The starting design is a 63-residue minibinder set against a toxin glutamine deamidase domain-containing protein from Streptomyces. All structures and outcomes here are computed predictions, and none comes from an experiment.

Target sequence: MKYGDELADAKQAATGAADAPKDWSDLARSTDHVSEKAIHADSVDAKAAQEFLDDQYPWLKDVNNTGAHGYTNNCSHNVDAVNRNLDGENVSAAPRHQPDHVPPEALGLKDRPKGHYDMVKSYDDIIRDLQSRGEGSRSVVYVSRPNGTAHVFNAVNTSHGVVFLDGQSGTLGALEKNVSSIGHIPYRDGVK

Starting binder: MDPDEEAKQRLTYEEAEEIAEELFNEGVDHAEWVEKDENGEPVYVIRVYGDVELFRELLAALR

Computed backbone of the complex, before any changes:
Amino acid sequence: MKYGDELADAKQAATGAADAPKDWSDLARSTDHVSEKAIHADSVDAKAAQEFLDDQYPWLKDVNNTGAHGYTNNCSHNVDAVNRNLDGENVSAAPRHQPDHVPPEALGLKDRPKGHYDMVKSYDDIIRDLQSRGEGSRSVVYVSRPNGTAHVFNAVNTSHGVVFLDGQSGTLGALEKNVSSIGHIPYRDGVK
Amino acid sequence: MDPDEEAKQRLTYEEAEEIAEELFNEGVDHAEWVEKDENGEPVYVIRVYGDVELFRELLAALR
């Protein structure tokens, strides 16, 4: 349905920034280790990150019982809880009962492709892959560290760009430089 | 797409711990999360994606 007159249309366009949904498309900057623009802990200053999360993902701070017993090594359950919150469910992460490693079976994602994480050369590969799958595409990011630990968190391609979310910390995902491997499981295509 | 009405159970912390351990050891795909009841108290939820019979057997053994 069109507006009733041309003045209303011109007024809407002229004041769009003041009355329109926030446009976070220019929030992130490139970094020396991630050249593609994306919203992650290293590409956004802390204050801007918190404003963004409060606006777009106000539930993220409540996903994990951070610091409690069983909730300091439950990254796979946080991946599931973040994914469910992205779908509008109001849930939090379960504690981890046997945290040996993060096999794909521990992710709890109904629609994941069968198989293992797709190993990639860099975070840029993940960003480009999600972009190629369209807006709304999602994946689980996997990293392994030189000390033998691993971590998983969420990535989603949005109208603001690719966003990395870490439910375990309740923050934007950190794209660590000092890792032994990087991989992901793209589990949902978006709209191209 | 096919709504495989997967068994979903609301559990105590202790029930969820035992059942999740067995499901993981048996390689049964499942999800585990926490919801709040009407009083704001945590309820632990497990949902299996297949092998509903094993899930039901595990639950029966605990209760």

The binder's first helix lies along a target loop, with Tyr13, Glu17, Glu21 and Phe24 facing the stretch from Pro95 to Pro103. On the binder's second strand, Trp33 rests against the target's Arg84 and Val91, while Val34 pairs its backbone with the target's Ser92. From the third strand, Tyr44 meets the target's Pro95 and Tyr49 its Arg84 and Lys110. Each trial changes three binder residues in the baseline, the best design up to that point.

## Trial 1: positions 17, 25 and 44

Changing Glu17 to Ser, Asn25 to Ser and Tyr44 to Val is predicted to destabilize the complex severely. The model cannot place this variant reliably. Glu17 and Tyr44 touch the target's His97 and Pro95 in the baseline, so shortening both may remove support along that loop.

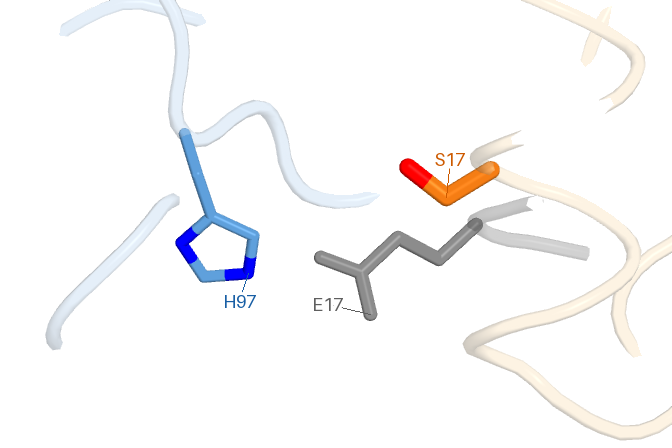
Glu17 to Ser near the target's His97, with the old side chain gray, the new one orange and target residues blue. Only one of the repeated predictions is pictured each time, with dashes for its possible hydrogen bonds; the discussion ignores those that don't recur across predictions.

## Trial 2: positions 24, 35 and 49

With Phe24 to Leu, Glu35 to Thr and Tyr49 to Gln, the design comes out behind in the prediction. The binder shifts, and position 24 trades the target's Pro103 for Gln98. Gln49 meets the target's Glu105 but lacks the tyrosine's hydrogen bond to Arg84. Losing two aromatic rings is a plausible cost.

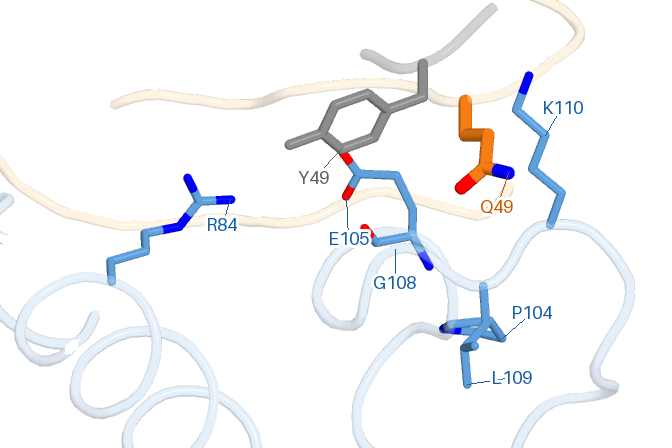
Tyr49 to Gln, with the target's Arg84, Glu105 and Lys110.

## Trial 3: positions 30, 33 and 49

His30 to Tyr, Trp33 to Gln and Tyr49 to Asp make a design that is inferior by the score. Tyr30 gains backbone hydrogen bonds with the target's Glu105 and Gly108, and Gln33 bonds to its Asp80. However, positions 33 and 49 both release the target's Arg84, whose flat charged group may prefer aromatic neighbors.

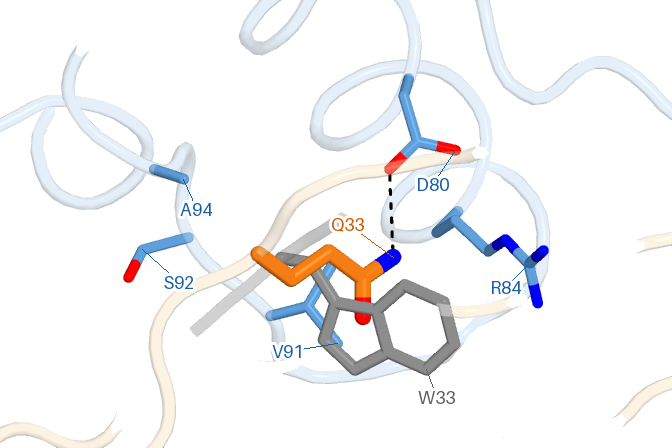
Trp33 to Gln beside the target's Asp80, Arg84 and Val91.

## Trial 4: positions 31, 32 and 33

After Ala31 to Gly, Glu32 to Asp and Trp33 to Arg, the binder is far less likely to bind, by the model. Arg33 forms a salt bridge with the target's Asp80 but brings positive charge close to its Arg84. The shorter Asp32 loses the hydrogen bond to the target's His97, and glycine may loosen the strand.

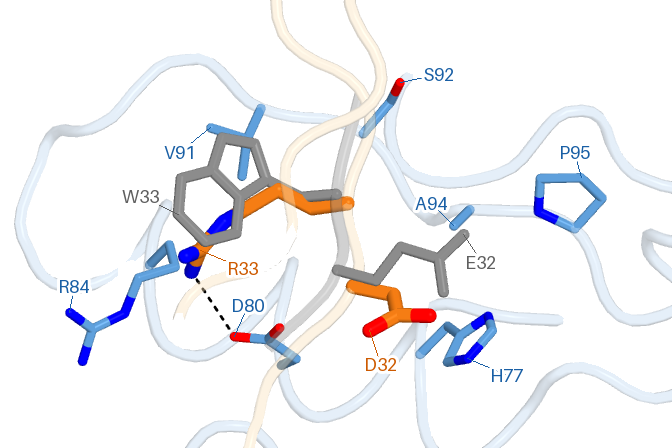
Trp33 to Arg and Glu32 to Asp, with the target's His77, Asp80, Arg84 and Val91.

## Trial 5: positions 20, 31 and 32

Ala20 to Pro, Ala31 to Lys and Glu32 to Ala are together predicted to stabilize the complex. Lys31 reaches the target's Asp80 to form a salt bridge, despite the nearby Arg84. Ala32 gives up the bond to the target's His97, but the binder moves and Glu17 and Glu21 now hydrogen-bond to that residue. Pro20 only grazes the target. No single change can take the credit, and all three enter the baseline.

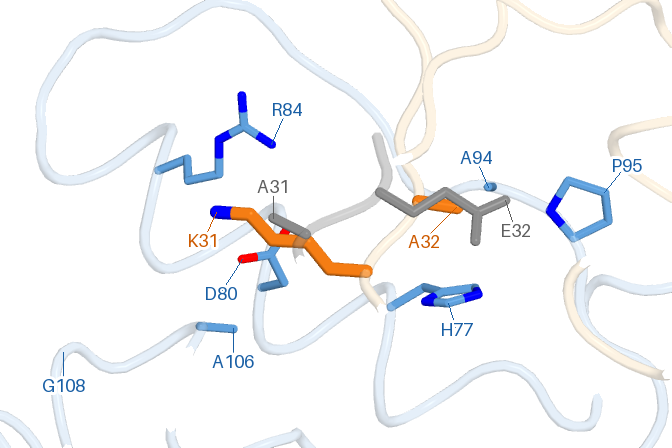
Ala31 to Lys and Glu32 to Ala near the target's His77, Asp80, Arg84 and Ala106.

## Trial 6: positions 20, 34 and 39

The combination of Pro20 to Ala, Val34 to Asn and Asn39 to Asp falls far behind in the prediction. Asn34 keeps the backbone pairing with the target's Ser92 but swaps nonpolar contact with Ala94 for a hydrogen bond to the Ala93 backbone. Valine generally suits a strand better than asparagine. The binder's Glu21 also loses its backbone partners at the target's His97 and Gln98, perhaps because reverting Pro20 alters the helix.

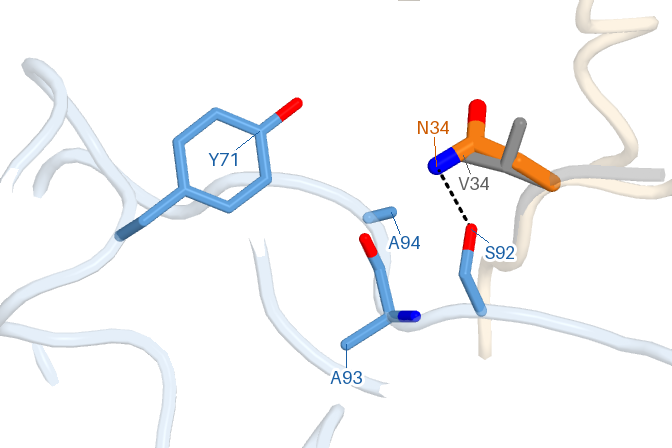
Val34 to Asn, with the target's Ser92, Ala93 and Ala94.

## Trial 7: positions 16, 25 and 31

Ala16 to Lys, Asn25 to Met and Lys31 to Ser give a much inferior design by the score. Ser31 replaces the salt bridge with hydrogen bonds to the target's Asp80 and Arg84. Met25 cannot keep asparagine's bond to the target's Gln98, and the binder's Glu17 and Glu21 lose His97 as the pose moves. The cost may therefore lie along the helix.

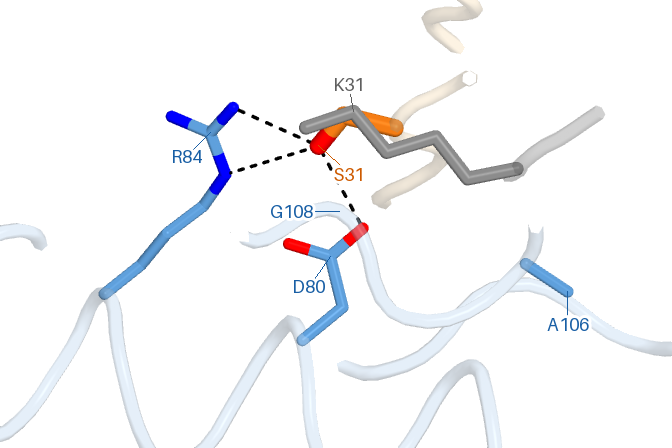
Lys31 to Ser beside the target's Asp80 and Arg84.

## Trial 8: positions 29, 30 and 49

By the model, Asp29 to Glu, His30 to Phe and Tyr49 to Phe leave the binder much less likely to bind. Glu29 keeps a salt bridge with the target's Lys114, and Phe49 still lies against its Glu105 and Ala106. Phe30, however, cannot make histidine's hydrogen bond to the target's Arg96. That loss, along with the helix slipping off the target's His97, could explain the result.

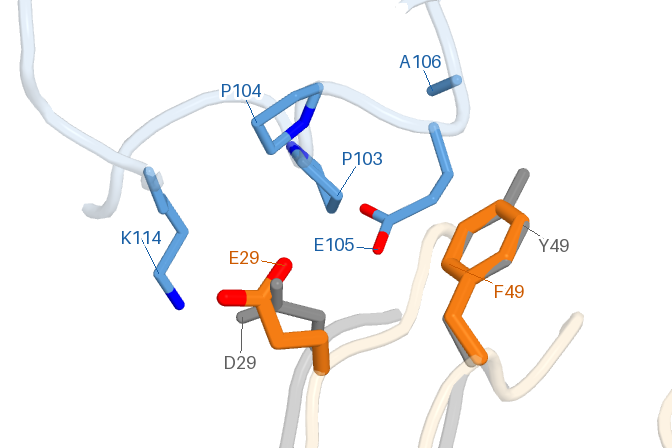
Asp29 to Glu and Tyr49 to Phe, with the target's Glu105, Ala106 and Lys114.

## Trial 9: positions 29, 34 and 35

A large destabilization is predicted for Asp29 to Tyr, Val34 to Ala and Glu35 to Pro. No dependable placement emerges, so the new contacts are unknown. Proline lacks a backbone NH and tends to distort strands, and here it sits beside the residue that pairs with the target's Ser92.

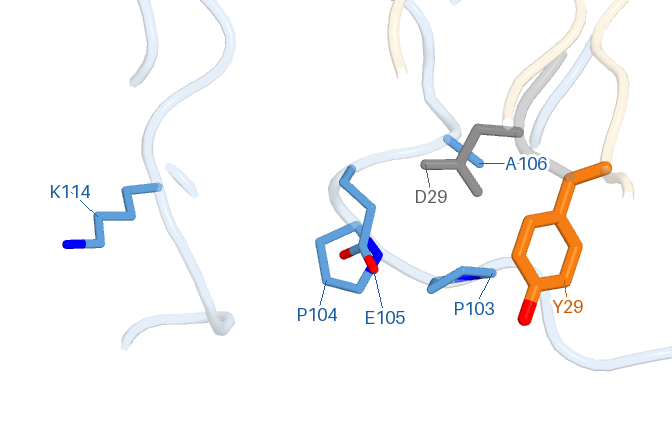
Asp29 to Tyr near the target's Pro103, Glu105 and Lys114.

## Trial 10: positions 16, 24 and 44

Ala16 to Glu, Phe24 to Asp and Tyr44 to Met put the design far behind in the prediction. Asp24 gains a salt bridge with the target's Arg96, and Met44 keeps contact with its Pro95. Yet the binder's Glu17 and Glu21 lose hydrogen bonds to that same loop. One new ion pair apparently cannot repay those bonds and two lost rings.

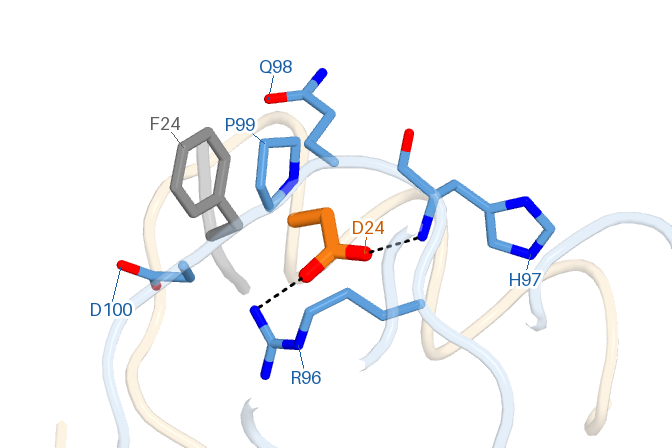
Phe24 to Asp, with the target's Arg96, His97 and Gln98.

## Trial 11: positions 24, 29 and 30

Phe24 to Tyr, Asp29 to Tyr and His30 to Trp prove far inferior by the score. The model finds no convincing arrangement, leaving no new contacts to interpret. Three large rings close together may crowd the site, and His30's bond to the target's Arg96 is put at risk.

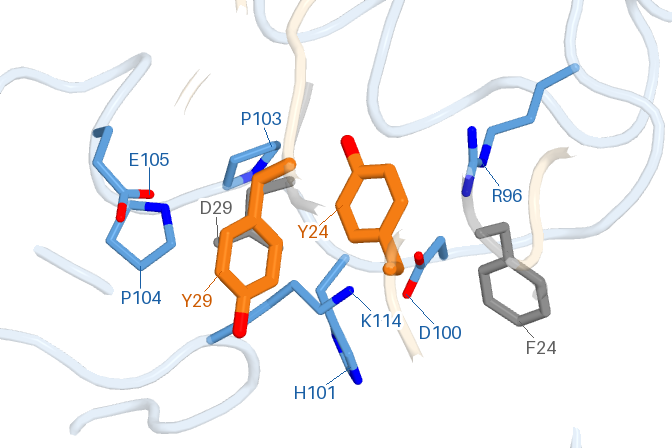
Asp29 to Tyr and Phe24 to Tyr, with the target's Arg96, Asp100, Pro103 and Glu105.

## Trial 12: positions 21, 31 and 33

Glu21 to Trp, Lys31 to Gln and Trp33 to Asp are predicted to destabilize the complex greatly. The variant's position is uncertain. It probably sacrifices three supports at once: Glu21's bonds to the target's His97 and Gln98, Lys31's salt bridge to its Asp80, and Trp33's cover over its Arg84 and Val91.

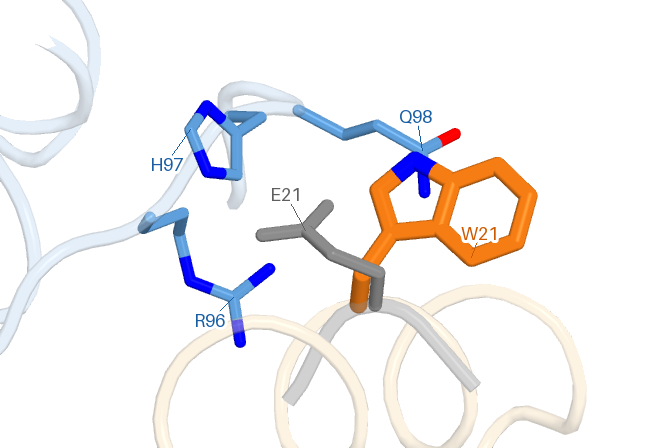
Glu21 to Trp near the target's Arg96, His97 and Gln98, with the variant laid onto the earlier design's pose.

## Trial 13: positions 2, 24 and 31

With Asp2 to Asn, Phe24 to Tyr and Lys31 to Ser, the binder is more likely to bind, by the model. Tyrosine keeps the ring and adds a hydroxyl, and it now hydrogen-bonds to the target's Asp100 and the backbone of His101 and Val102. Neutral Ser31 bonds to both Asp80 and Arg84 on the target, without lysine's charge conflict. In the shifted pose, the binder's Glu21 forms a salt bridge with the target's Arg96, while Asn2 has no lasting contact.

All three changes join the baseline. Tyr24 and Ser31 each appeared in an earlier losing trial, which shows how much accompanying changes matter.

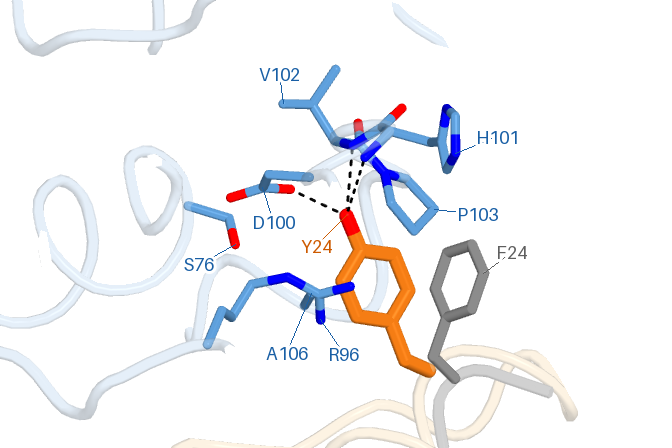
Phe24 to Tyr, with the target's Asp100, His101 and Val102, and the old binder laid onto the new pose.

## Trial 14: positions 9, 29 and 47

Gln9 to Asp, Asp29 to Tyr and Arg47 to Lys come out ahead in the prediction. Asp29 had a salt bridge with the target's Arg112 but sat close to the negative Glu105. Tyr29 lies against both and hydrogen-bonds to the target's backbone at Gly108 and Leu109. Positions 9 and 47 make no lasting contact, so tyrosine is the likeliest contributor, although it appeared with other partners in losing trials 9 and 11. All three changes are carried forward.

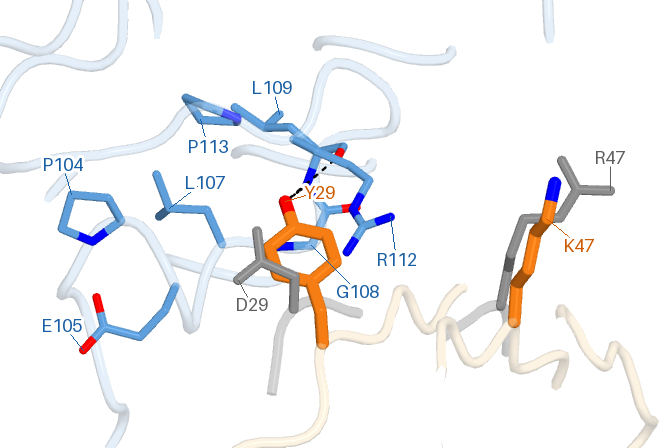
Asp29 to Tyr and Arg47 to Lys, with the target's Glu105, Gly108, Leu109 and Arg112.

## Trial 15: positions 17, 21 and 32

The score ranks Glu17 to Lys, Glu21 to Lys and Ala32 to Leu as inferior. Leu32 fits against the target's His77 and Ala94. However, Lys17 loses the hydrogen bond to the target's His97, and Lys21 loses both its Arg96 and His101. Reversing the charges seems a poor match for this arginine- and histidine-bearing loop.

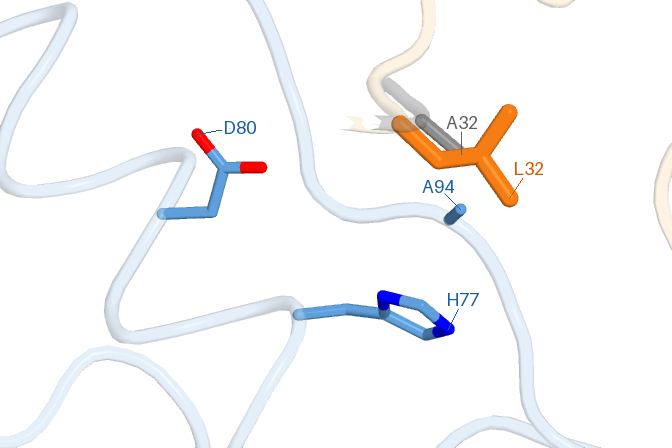
Ala32 to Leu beside the target's His77, Asp80 and Ala94.

## Trial 16: positions 17, 24 and 29

Changing Glu17 to Ala, Tyr24 to Asn and Tyr29 to Ala is predicted to destabilize the complex. Ala17 leaves the target's His97, Asn24 only brushes the surface, and Ala29 retains just the target's Glu105. The smaller side chains probably cannot span these gaps, and the binder shifts.

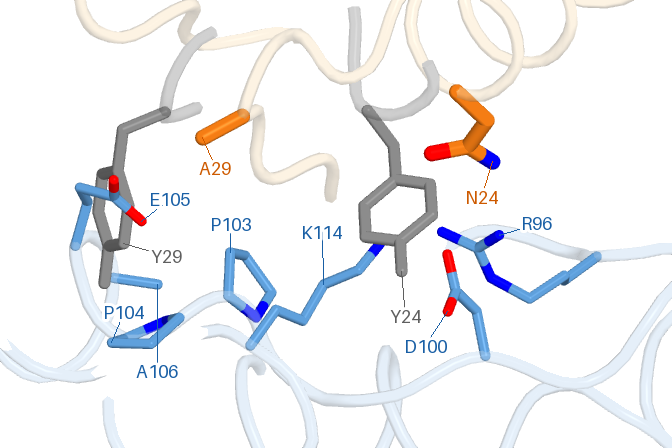
Tyr29 to Ala and Tyr24 to Asn, with the target's Arg96, Asp100, Glu105 and Ala106.

## The resulting design and the target's preferences

The best design comes from trial 14 and combines the changes of trials 5, 13 and 14. It stands far ahead of the start in the prediction, with a confidently modelled interface.

Final binder: MNPDEEAKDRLTYEEAEEIPEELYNEGVYHSAWVEKDENGEPVYVIKVYGDVELFRELLAALR

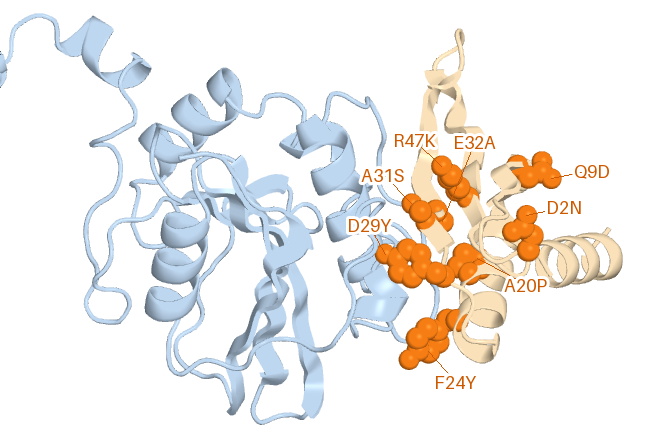
The final complex, with the target pale blue, the binder pale orange and side chains that differ from the start as orange spheres.

Because changes came in groups, each preference is an inference. Along the binder's helix, the predictions favor glutamates at 17 and 21, facing the target's His97, Arg96 and His101. They favor tyrosine at 24 against the target's His101 and Ala106, and at 29, where it can reach exposed backbone at Gly108 and Leu109.

On the second strand, they favor a small, neutral hydrogen-bonding residue at 31 between the target's Asp80 and Arg84, tryptophan at 33 over its Arg84 and Val91, and valine at 34 pairing with its Ser92. The binder's Tyr13 and Tyr44 cover the target's Pro95, and Tyr49 meets its Arg112.

The predictions argue against reversing the helix charges, placing proline in the pairing strand, putting a larger ring at 30, or trading interface aromatics for smaller or charged side chains, even when the replacement gains a salt bridge.